Side-chain replacements in a minibinder against a DUF5615 family PIN-like protein

The starting design was a 64-residue minibinder of three helices, modelled against the DUF5615 family PIN-like protein of an Anaerolineae bacterium. All structures and outcomes described here were computed, and none was confirmed by experiment.

Target sequence: MNREPPRLILDEHIWRGLVKIFSVEGYDVVHIVDLGGRGMSDSEVMALAEQENRVVLTFNSRDYVPLAIGWFEQAREHPGVLLSPELSRGELQRRIRVFLENTAADDMCNQIRWLSDFTTG

Starting binder sequence: MDARLKARLKKNPGLLRAMTEFLEIVAEEIANGGKESPETLERKKAIFRRYLAKYLRRKKVANQ

Backbone model:
């Protein structure tokens, strides 16, 4: 059982500054652009996330929910998908912190979670 | 919905229905400028809680 926090890969549209913010705090967060992935299809991002064992954080539930369900229907496991509305940089940062503090990587396997569930109240 | 995904989901009518409802909300968002509103977000989450989360949880247990 893996009790470590999830490792994240941030979708192209997510503010890159979050990488440094969470890396300073000891979390493993990367951005798709820093991996040379600007312009990747959502399917390619999912494949990269699988290879890297990272949860995809994205604003695009429209495309990622069917994609993740399709993977699961094909018995292809994925490290998880975390969905967010577009938020201010500060609110995004606050919710991601709650997520990382309260979620083990193992809890995200094959899961679709909503960042809106990770508020302080 | 992609016809290939629809064909795969026919083995699970509850999941097919939930995905259909989800995509109808997505179509509504596209018709209104493509933005997720607070209202459509909560509707998508409700579908996820009622149908999709239960399905994903059952599948994970069966695979263990």
């Amino acid at each position: 059982m893996n009790r470590e926090p999830p490792r994240l890969i941030l979708d192209e549209h997510i503010w890159r500054g979050l990488v440094k913010i969470f890396s300073v705090e000891g979390y493993d967060v990367v951005h798709i652009v820093d991996l040379g992935g600007r312009g990747m299809s959502d399917s390619e991002v999912m494949a990269l996330a699988e290879q890297e064992n990272r949860v995809v954080l994205t604003f695009n539930s429209r495309d990622y929910v069917p994609l993740a369900i399709g993977w699961f229907e094909q018995a292809r496991e994925h490290p998880g998908v975390l969905l967010s509305p577009e938020l201010s940089r500060g609110e995004l940062q606050r919710r991601i912190r709650v997520f990382l503090e309260n979620t083990a990587a193992d809890d995200m396997c094959n899961q679709i979670r909503w960042l809106s569930d990770f508020t302080t109240g | 919905m992609d016809a290939r995904l629809k064909a795969r989901l026919k083995k699970n009518p509850g999941l097919l229905r939930a995905m259909t409802e989800f995509l109808e909300i997505v179509a509504e968002e596209i018709a209104n400028g493509g933005k997720e509103s607070p209202e459509t977000l909560e509707r998508k989450k409700a579908i996820f809680r009622r149908y999709l989360a239960k399905y994903l949880r059952r599948k994970k247990v069966a695979n263990q």

The binder's first two helices lay along the largely helical target stretch from S61 to Q74, which they met through L5, R8, L9, L15, M19, F22 and V26. In the third helix, binder L41, K45 and F48 gathered around target W114, while binder Y55, L56 and K59 rested against target F72.

1. The first trial combined R49G and K59E in helix 3, where R49 had grazed target D117 and K59 had leaned on target F72. Predicted binding was greatly reduced, and the starting design remained the running best. The variant could not be placed reliably. Glycine may have destabilized the helix, and the loss of positive charge may have suited the acidic target residues nearby poorly.

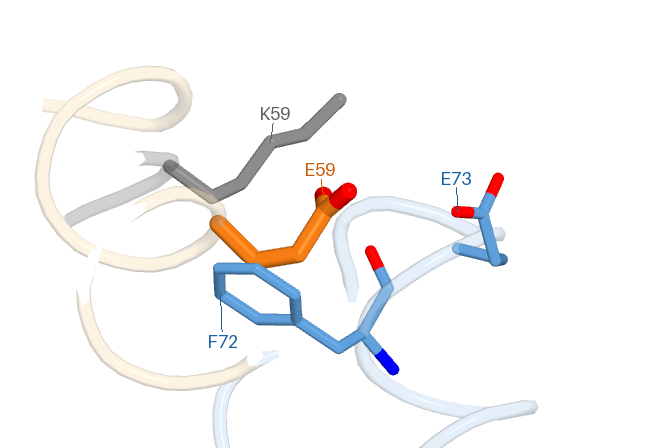
K59E laid onto the earlier pose near target F72 and E73, with the old side chain gray, the new one orange and target residues blue. These views use one predicted model apiece and draw its polar contacts as dashes; the text goes by what most predictions agree on, which may be fewer bonds.

2. I30E replaced a helix 2 residue at the edge of target R62, and F48I a helix 3 ring lying against target I112 and W114. The pair was predicted to be helpful and was carried forward. E30 formed a salt bridge with target R62, I48 kept the ring's partners, and a shifted pose brought binder Y51 onto target I69 and F72. Either the charge pairing or the repacking could explain the gain.

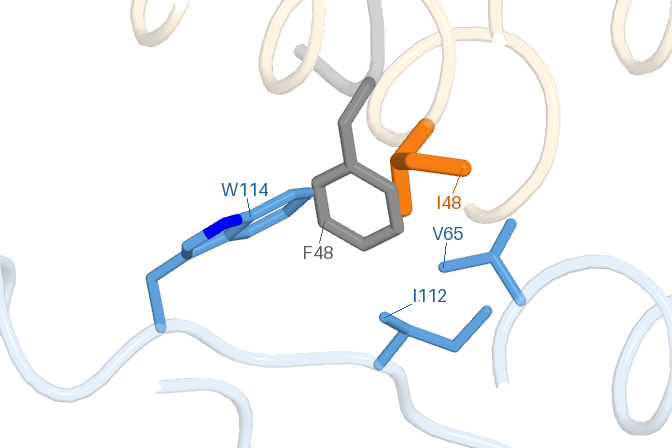
F48I with target V65, I112 and W114.

3. N12K altered a loop residue with no stable partner, and Y55M a helix 3 residue touching target F72 and N110. Predicted binding was essentially unchanged, and neither replacement was kept. K12 made a salt bridge with target E73, while M55 retained only target F72. The two effects may have been small, or may have cancelled.

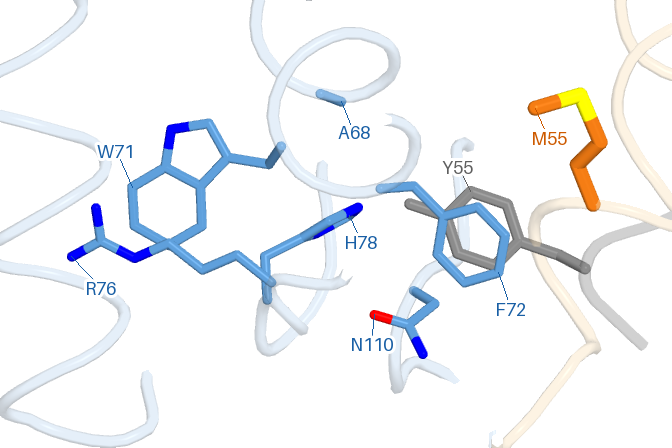
Y55M among target residues including W71, F72 and N110.

4. E36M was paired with L41W. Loop residue E36 had brushed target P85 and W114, and L41 in helix 3 had rested on the latter. By the model, the variant was far less likely to bind, and no dependable pose emerged. Tryptophan may have been too bulky beside target W114, although losing the glutamate could also have mattered.

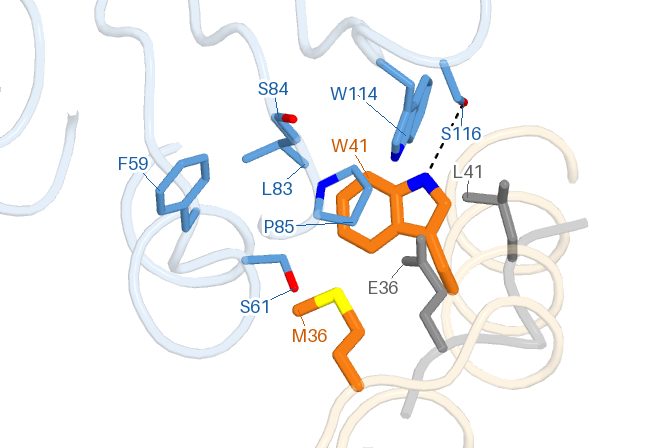
L41W and E36M with target residues including P85, W114 and S116.

5. Both I48M and Y55I fell in helix 3, where I48 had contacted target I112 and W114, and Y55 target F72 and N110. Predicted binding was reduced. M48 exchanged target W114 for V65, and I55 held only target F72. A flexible methionine may have fitted less snugly at 48, or a branched isoleucine less well at 55.

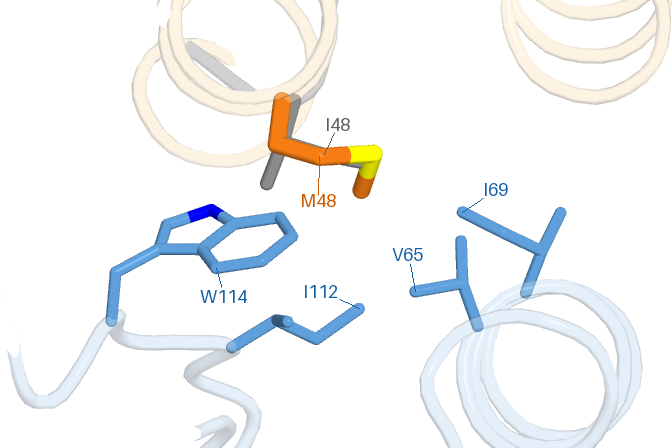
I48M with target V65, I69, I112 and W114.

6. L9V shortened a helix 1 side chain lying on target I69 and E73, while R58Y replaced a helix 3 contact with target F72. Together they were predicted to be harmful. In a shifted pose, V9 had no lasting contact and Y58 only skimmed target F72, which suggested that packing had loosened at both sites.

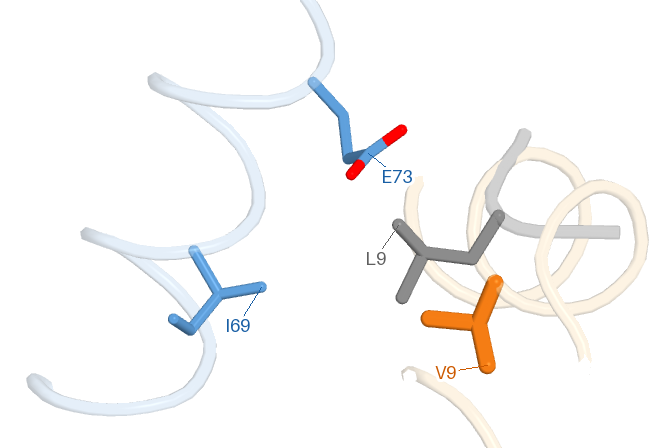
L9V with target I69 and E73.

7. L41I and K45L changed two helix 3 neighbours of target W114, of which K45 had also hydrogen-bonded to target S116 and paired with target D117. Predicted binding fell sharply. No reliable pose was available, but leucine cannot make either polar interaction, a plausible cause to which altered branching at 41 may have added.

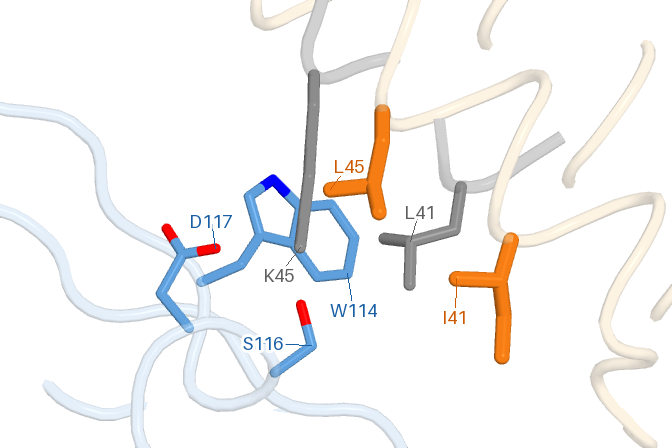
K45L and L41I with target W114, S116 and D117.

8. In helix 2, G14S changed a residue without a regular target contact, and E30L the salt-bridge partner of target R62. The model rated this design less likely to bind. S14 found no partner either, and L30 hardly reached the arginine. The lost charge pair was the simplest explanation, though the serine was not tested separately.

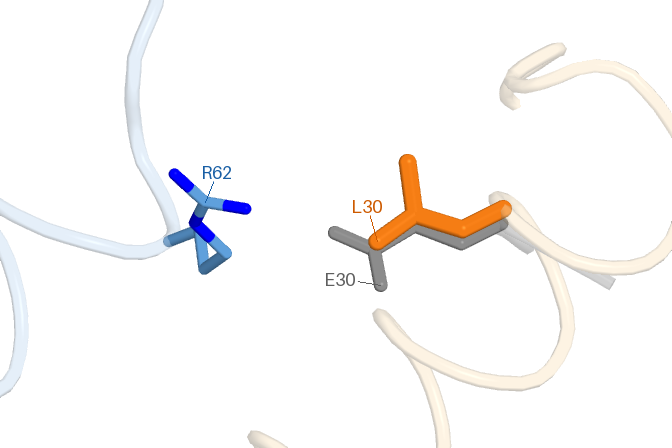
E30L with target R62.

9. F22S replaced the helix 2 ring covering target S61 and V65, and K45E reversed the charge beside target W114, S116 and D117. The combination was predicted to be very harmful and gave no trustworthy pose. Serine probably left a gap in the packing, while glutamate would be expected to repel target D117.

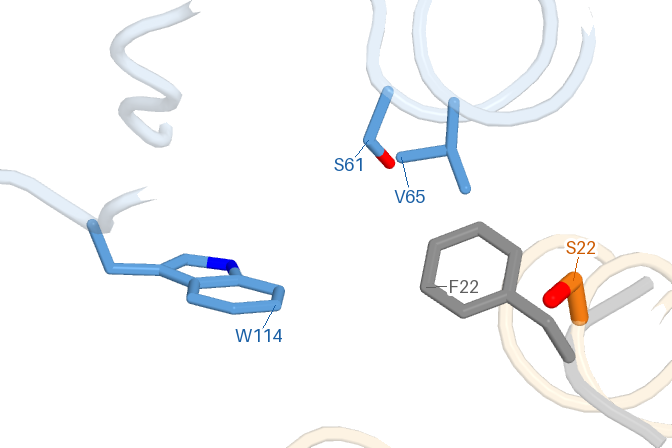
F22S laid onto the earlier pose, with target S61, V65 and W114.

10. L5F and L23W enlarged two leucines, L5 in helix 1 against target P66 and L23 in helix 2 just within reach of target R62 and P66. Predicted binding was greatly improved, making this the running best. F5 extended to target L67, and W23 lay against target R62 and hydrogen-bonded to its backbone. The pose shifted, bringing binder F22 to target W114 and binder E36 to target P85 and S116. Tryptophan offers both a broad face and an NH donor, which may have anchored this arrangement, but neither replacement was isolated.

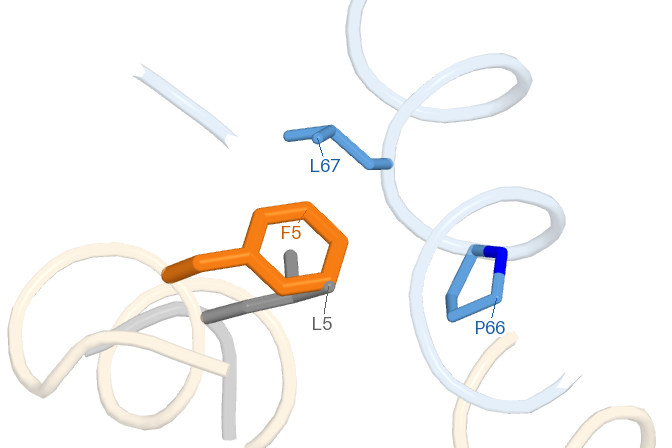
L5F with target P66 and L67, the old binder laid onto the new pose.

11. I48D and Y55F were made in helix 3, where I48 now touched target V65 and W114, and Y55 target F72 and E73. The variant was much less likely to bind, by the model. D48 hydrogen-bonded to target W114 and F55 moved from target F72 to I69, while binder W23 lost its backbone bond. Burying a carboxylate on a hydrophobic patch probably cost more than a hydrogen bond repaid.

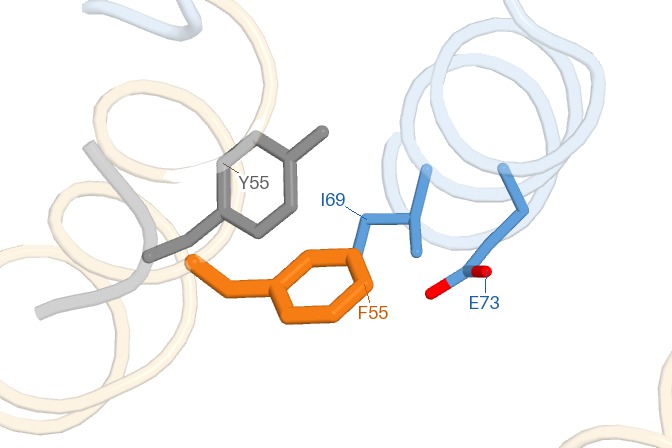
Y55F with target I69 and E73, the old binder laid onto the new pose.

12. E30Q and E36V neutralized two glutamates, the first paired with target R62 and the second touching target P85 and hydrogen-bonded to target S116. Predicted binding dropped steeply. The binder took a different pose, with Q30 against target P85 and E86 and V36 disengaged. One or both glutamates may therefore have helped to set its orientation.

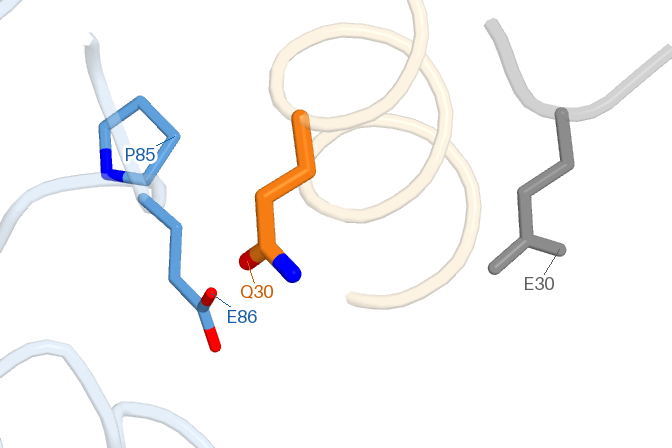
E30Q with target P85 and E86, the old binder laid onto the new pose.

13. F5L restored leucine where the ring had covered target P66 and L67, and N12D changed a loop residue by now hydrogen-bonded to target E73. The pair was predicted to be harmful. L5 kept only target P66, and D12 put a negative charge near target E73. That repulsion plausibly outweighed new contacts from binder D2 to target S41 and S43.

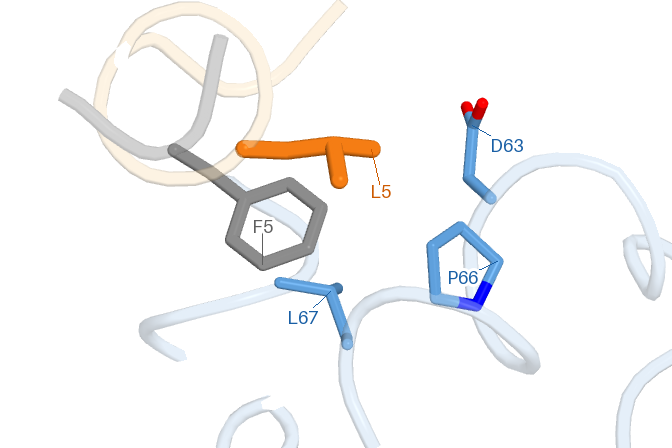
F5L with target D63, P66 and L67.

14. F5Y added a hydroxyl to the ring on target P66 and L67, and K45L replaced the lysine spanning target W114 and D117. A large reduction in predicted binding followed. As the pose shifted, Y5 moved to target I69, G70 and E73. L45 still touched target W114 but had no salt bridge, hinting that packing alone was insufficient there.

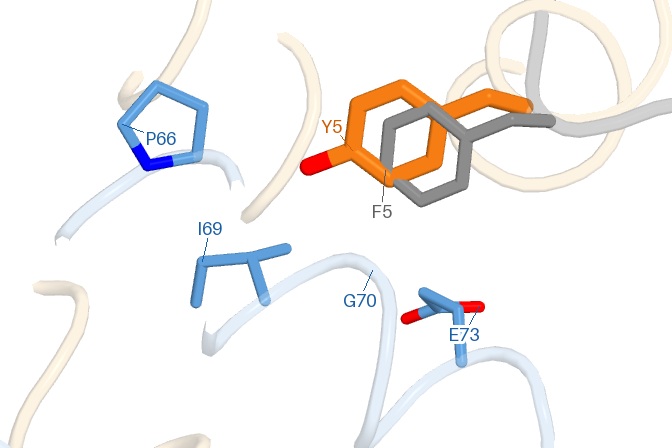
F5Y with target P66, I69, G70 and E73, the old binder laid onto the new pose.

15. F5Y, again at target P66 and L67, was next combined with L52P, at a helix 3 leucine seated on target I69 and F72. This was predicted to be strongly harmful. Y5 kept its neighbours and hydrogen-bonded to the backbone of target P66, whereas P52 scarcely met target F72. Proline lacks a backbone NH and probably disturbed the helix as well as the packing.

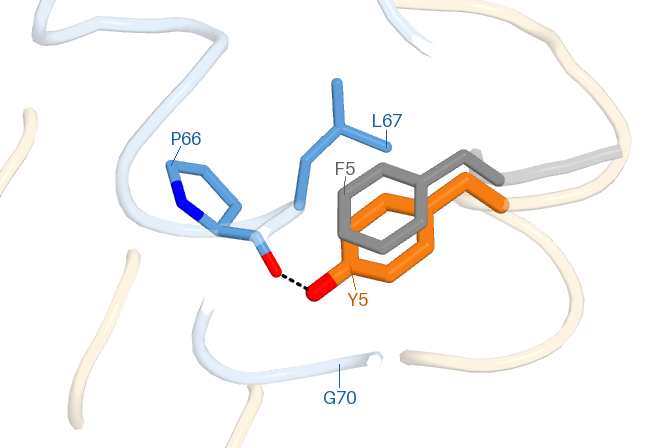
F5Y with target P66, L67 and G70.

16. K44H and Y55F changed helix 3 residues that had rested on target W114 and on target F72 and E73, respectively. Predicted binding was much reduced. The pose shifted, H44 only grazed target S61 and W114, and F55 lost target E73. Histidine may have lacked the reach of lysine, though a cost from Y55F could not be excluded.

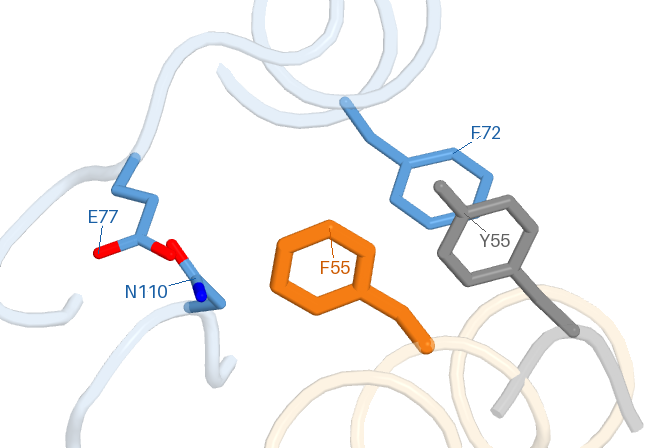
Y55F with target F72, E77 and N110, the old binder laid onto the new pose.

17. F5L and Y55M exchanged two rings for aliphatic side chains, one at target P66 and L67 and the other at target F72 and E73. By the model, the design was more likely to bind, and it became the running best. Both positions kept their partners, L5 added target D63, and binder D2 reached target S41 and D42. This suggested that N12D had been the liability in trial 13, or that M55 fitted the current pose well, or both.

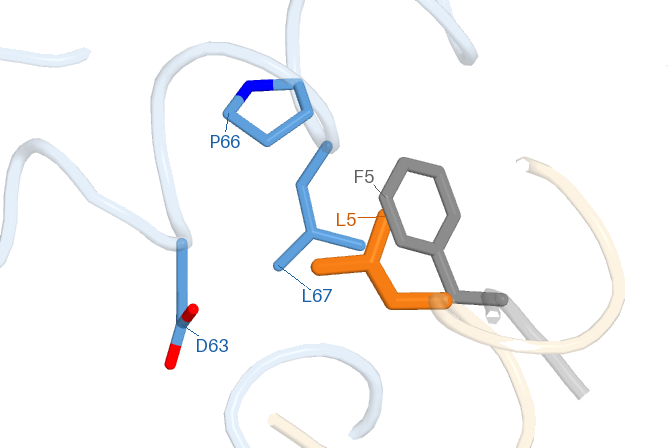
F5L beside target D63, P66 and L67.

18. L5P replaced the helix 1 leucine on target D63, P66 and L67, and L41F the helix 3 leucine on target W114. The predicted harm was large. P5 lost steady contact and binder D2 left target S41 and D42, while F41 spread onto target S84 and P85. Proline may have frayed the first helix, and the larger ring may have displaced the binder.

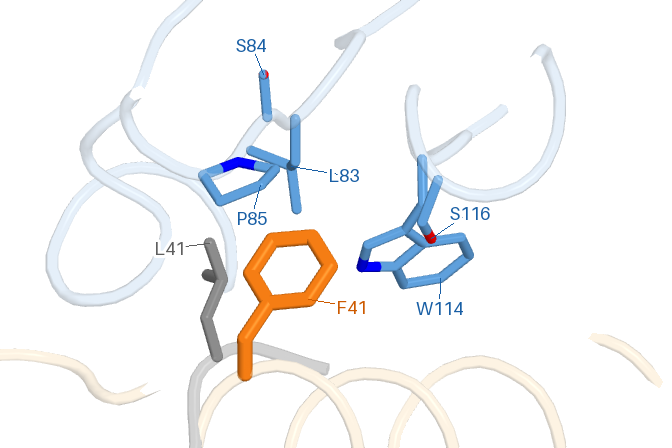
L41F with target residues including S84, P85 and W114, the old binder laid onto the new pose.

19. F22P removed the helix 2 ring bridging target S61, V65 and W114, and E36L the loop glutamate at target P85 and S116. The model made this variant far less likely to bind and could not settle on a pose. A disrupted helix, lost aromatic packing and a lost hydrogen bond were all plausible causes.

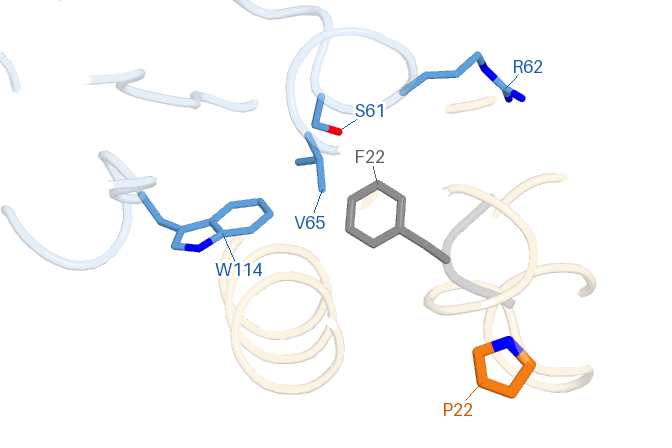
F22P laid onto the earlier pose, with target S61, R62, V65 and W114.

The best design overall came from trial 17. It carried L23W, I30E, F48I and Y55M, with position 5 back at leucine. Its interface was modelled with confidence, and its predicted binding was greatly improved over the start.

Final binder sequence: MDARLKARLKKNPGLLRAMTEFWEIVAEEEANGGKESPETLERKKAIIRRYLAKMLRRKKVANQ

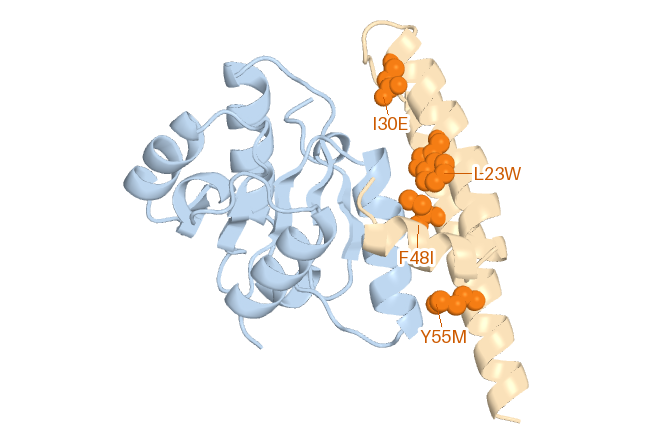
The final complex, with the target pale blue, the binder pale orange and side chains differing from the start as orange spheres.

Because replacements came in pairs, preferences at single positions remained inferences. The predictions favored a hydrophobic centre, with binder F22, L41 and I48 and the long chains of K44 and K45 around target W114, and binder L52 and M55 on target F72. Along the target stretch from R62 to L67, they favored tryptophan at binder position 23 and accepted leucine or phenylalanine at 5.

Around that centre, the predictions favored complementary polar groups: binder K45 for target D117, binder E36 for target S116, and a hydrogen-bond donor such as binder N12 for target E73. Glutamate was also preferred at binder position 30, although its salt bridge with target R62 was not among the final contacts. The features to avoid, by the model, were acidic residues at binder positions 12, 45 and 48, aromatic bulk at 41, shorter side chains at 9 and 22, hydrophobic replacements at 30, 36 and 45, and proline in any contacting helix.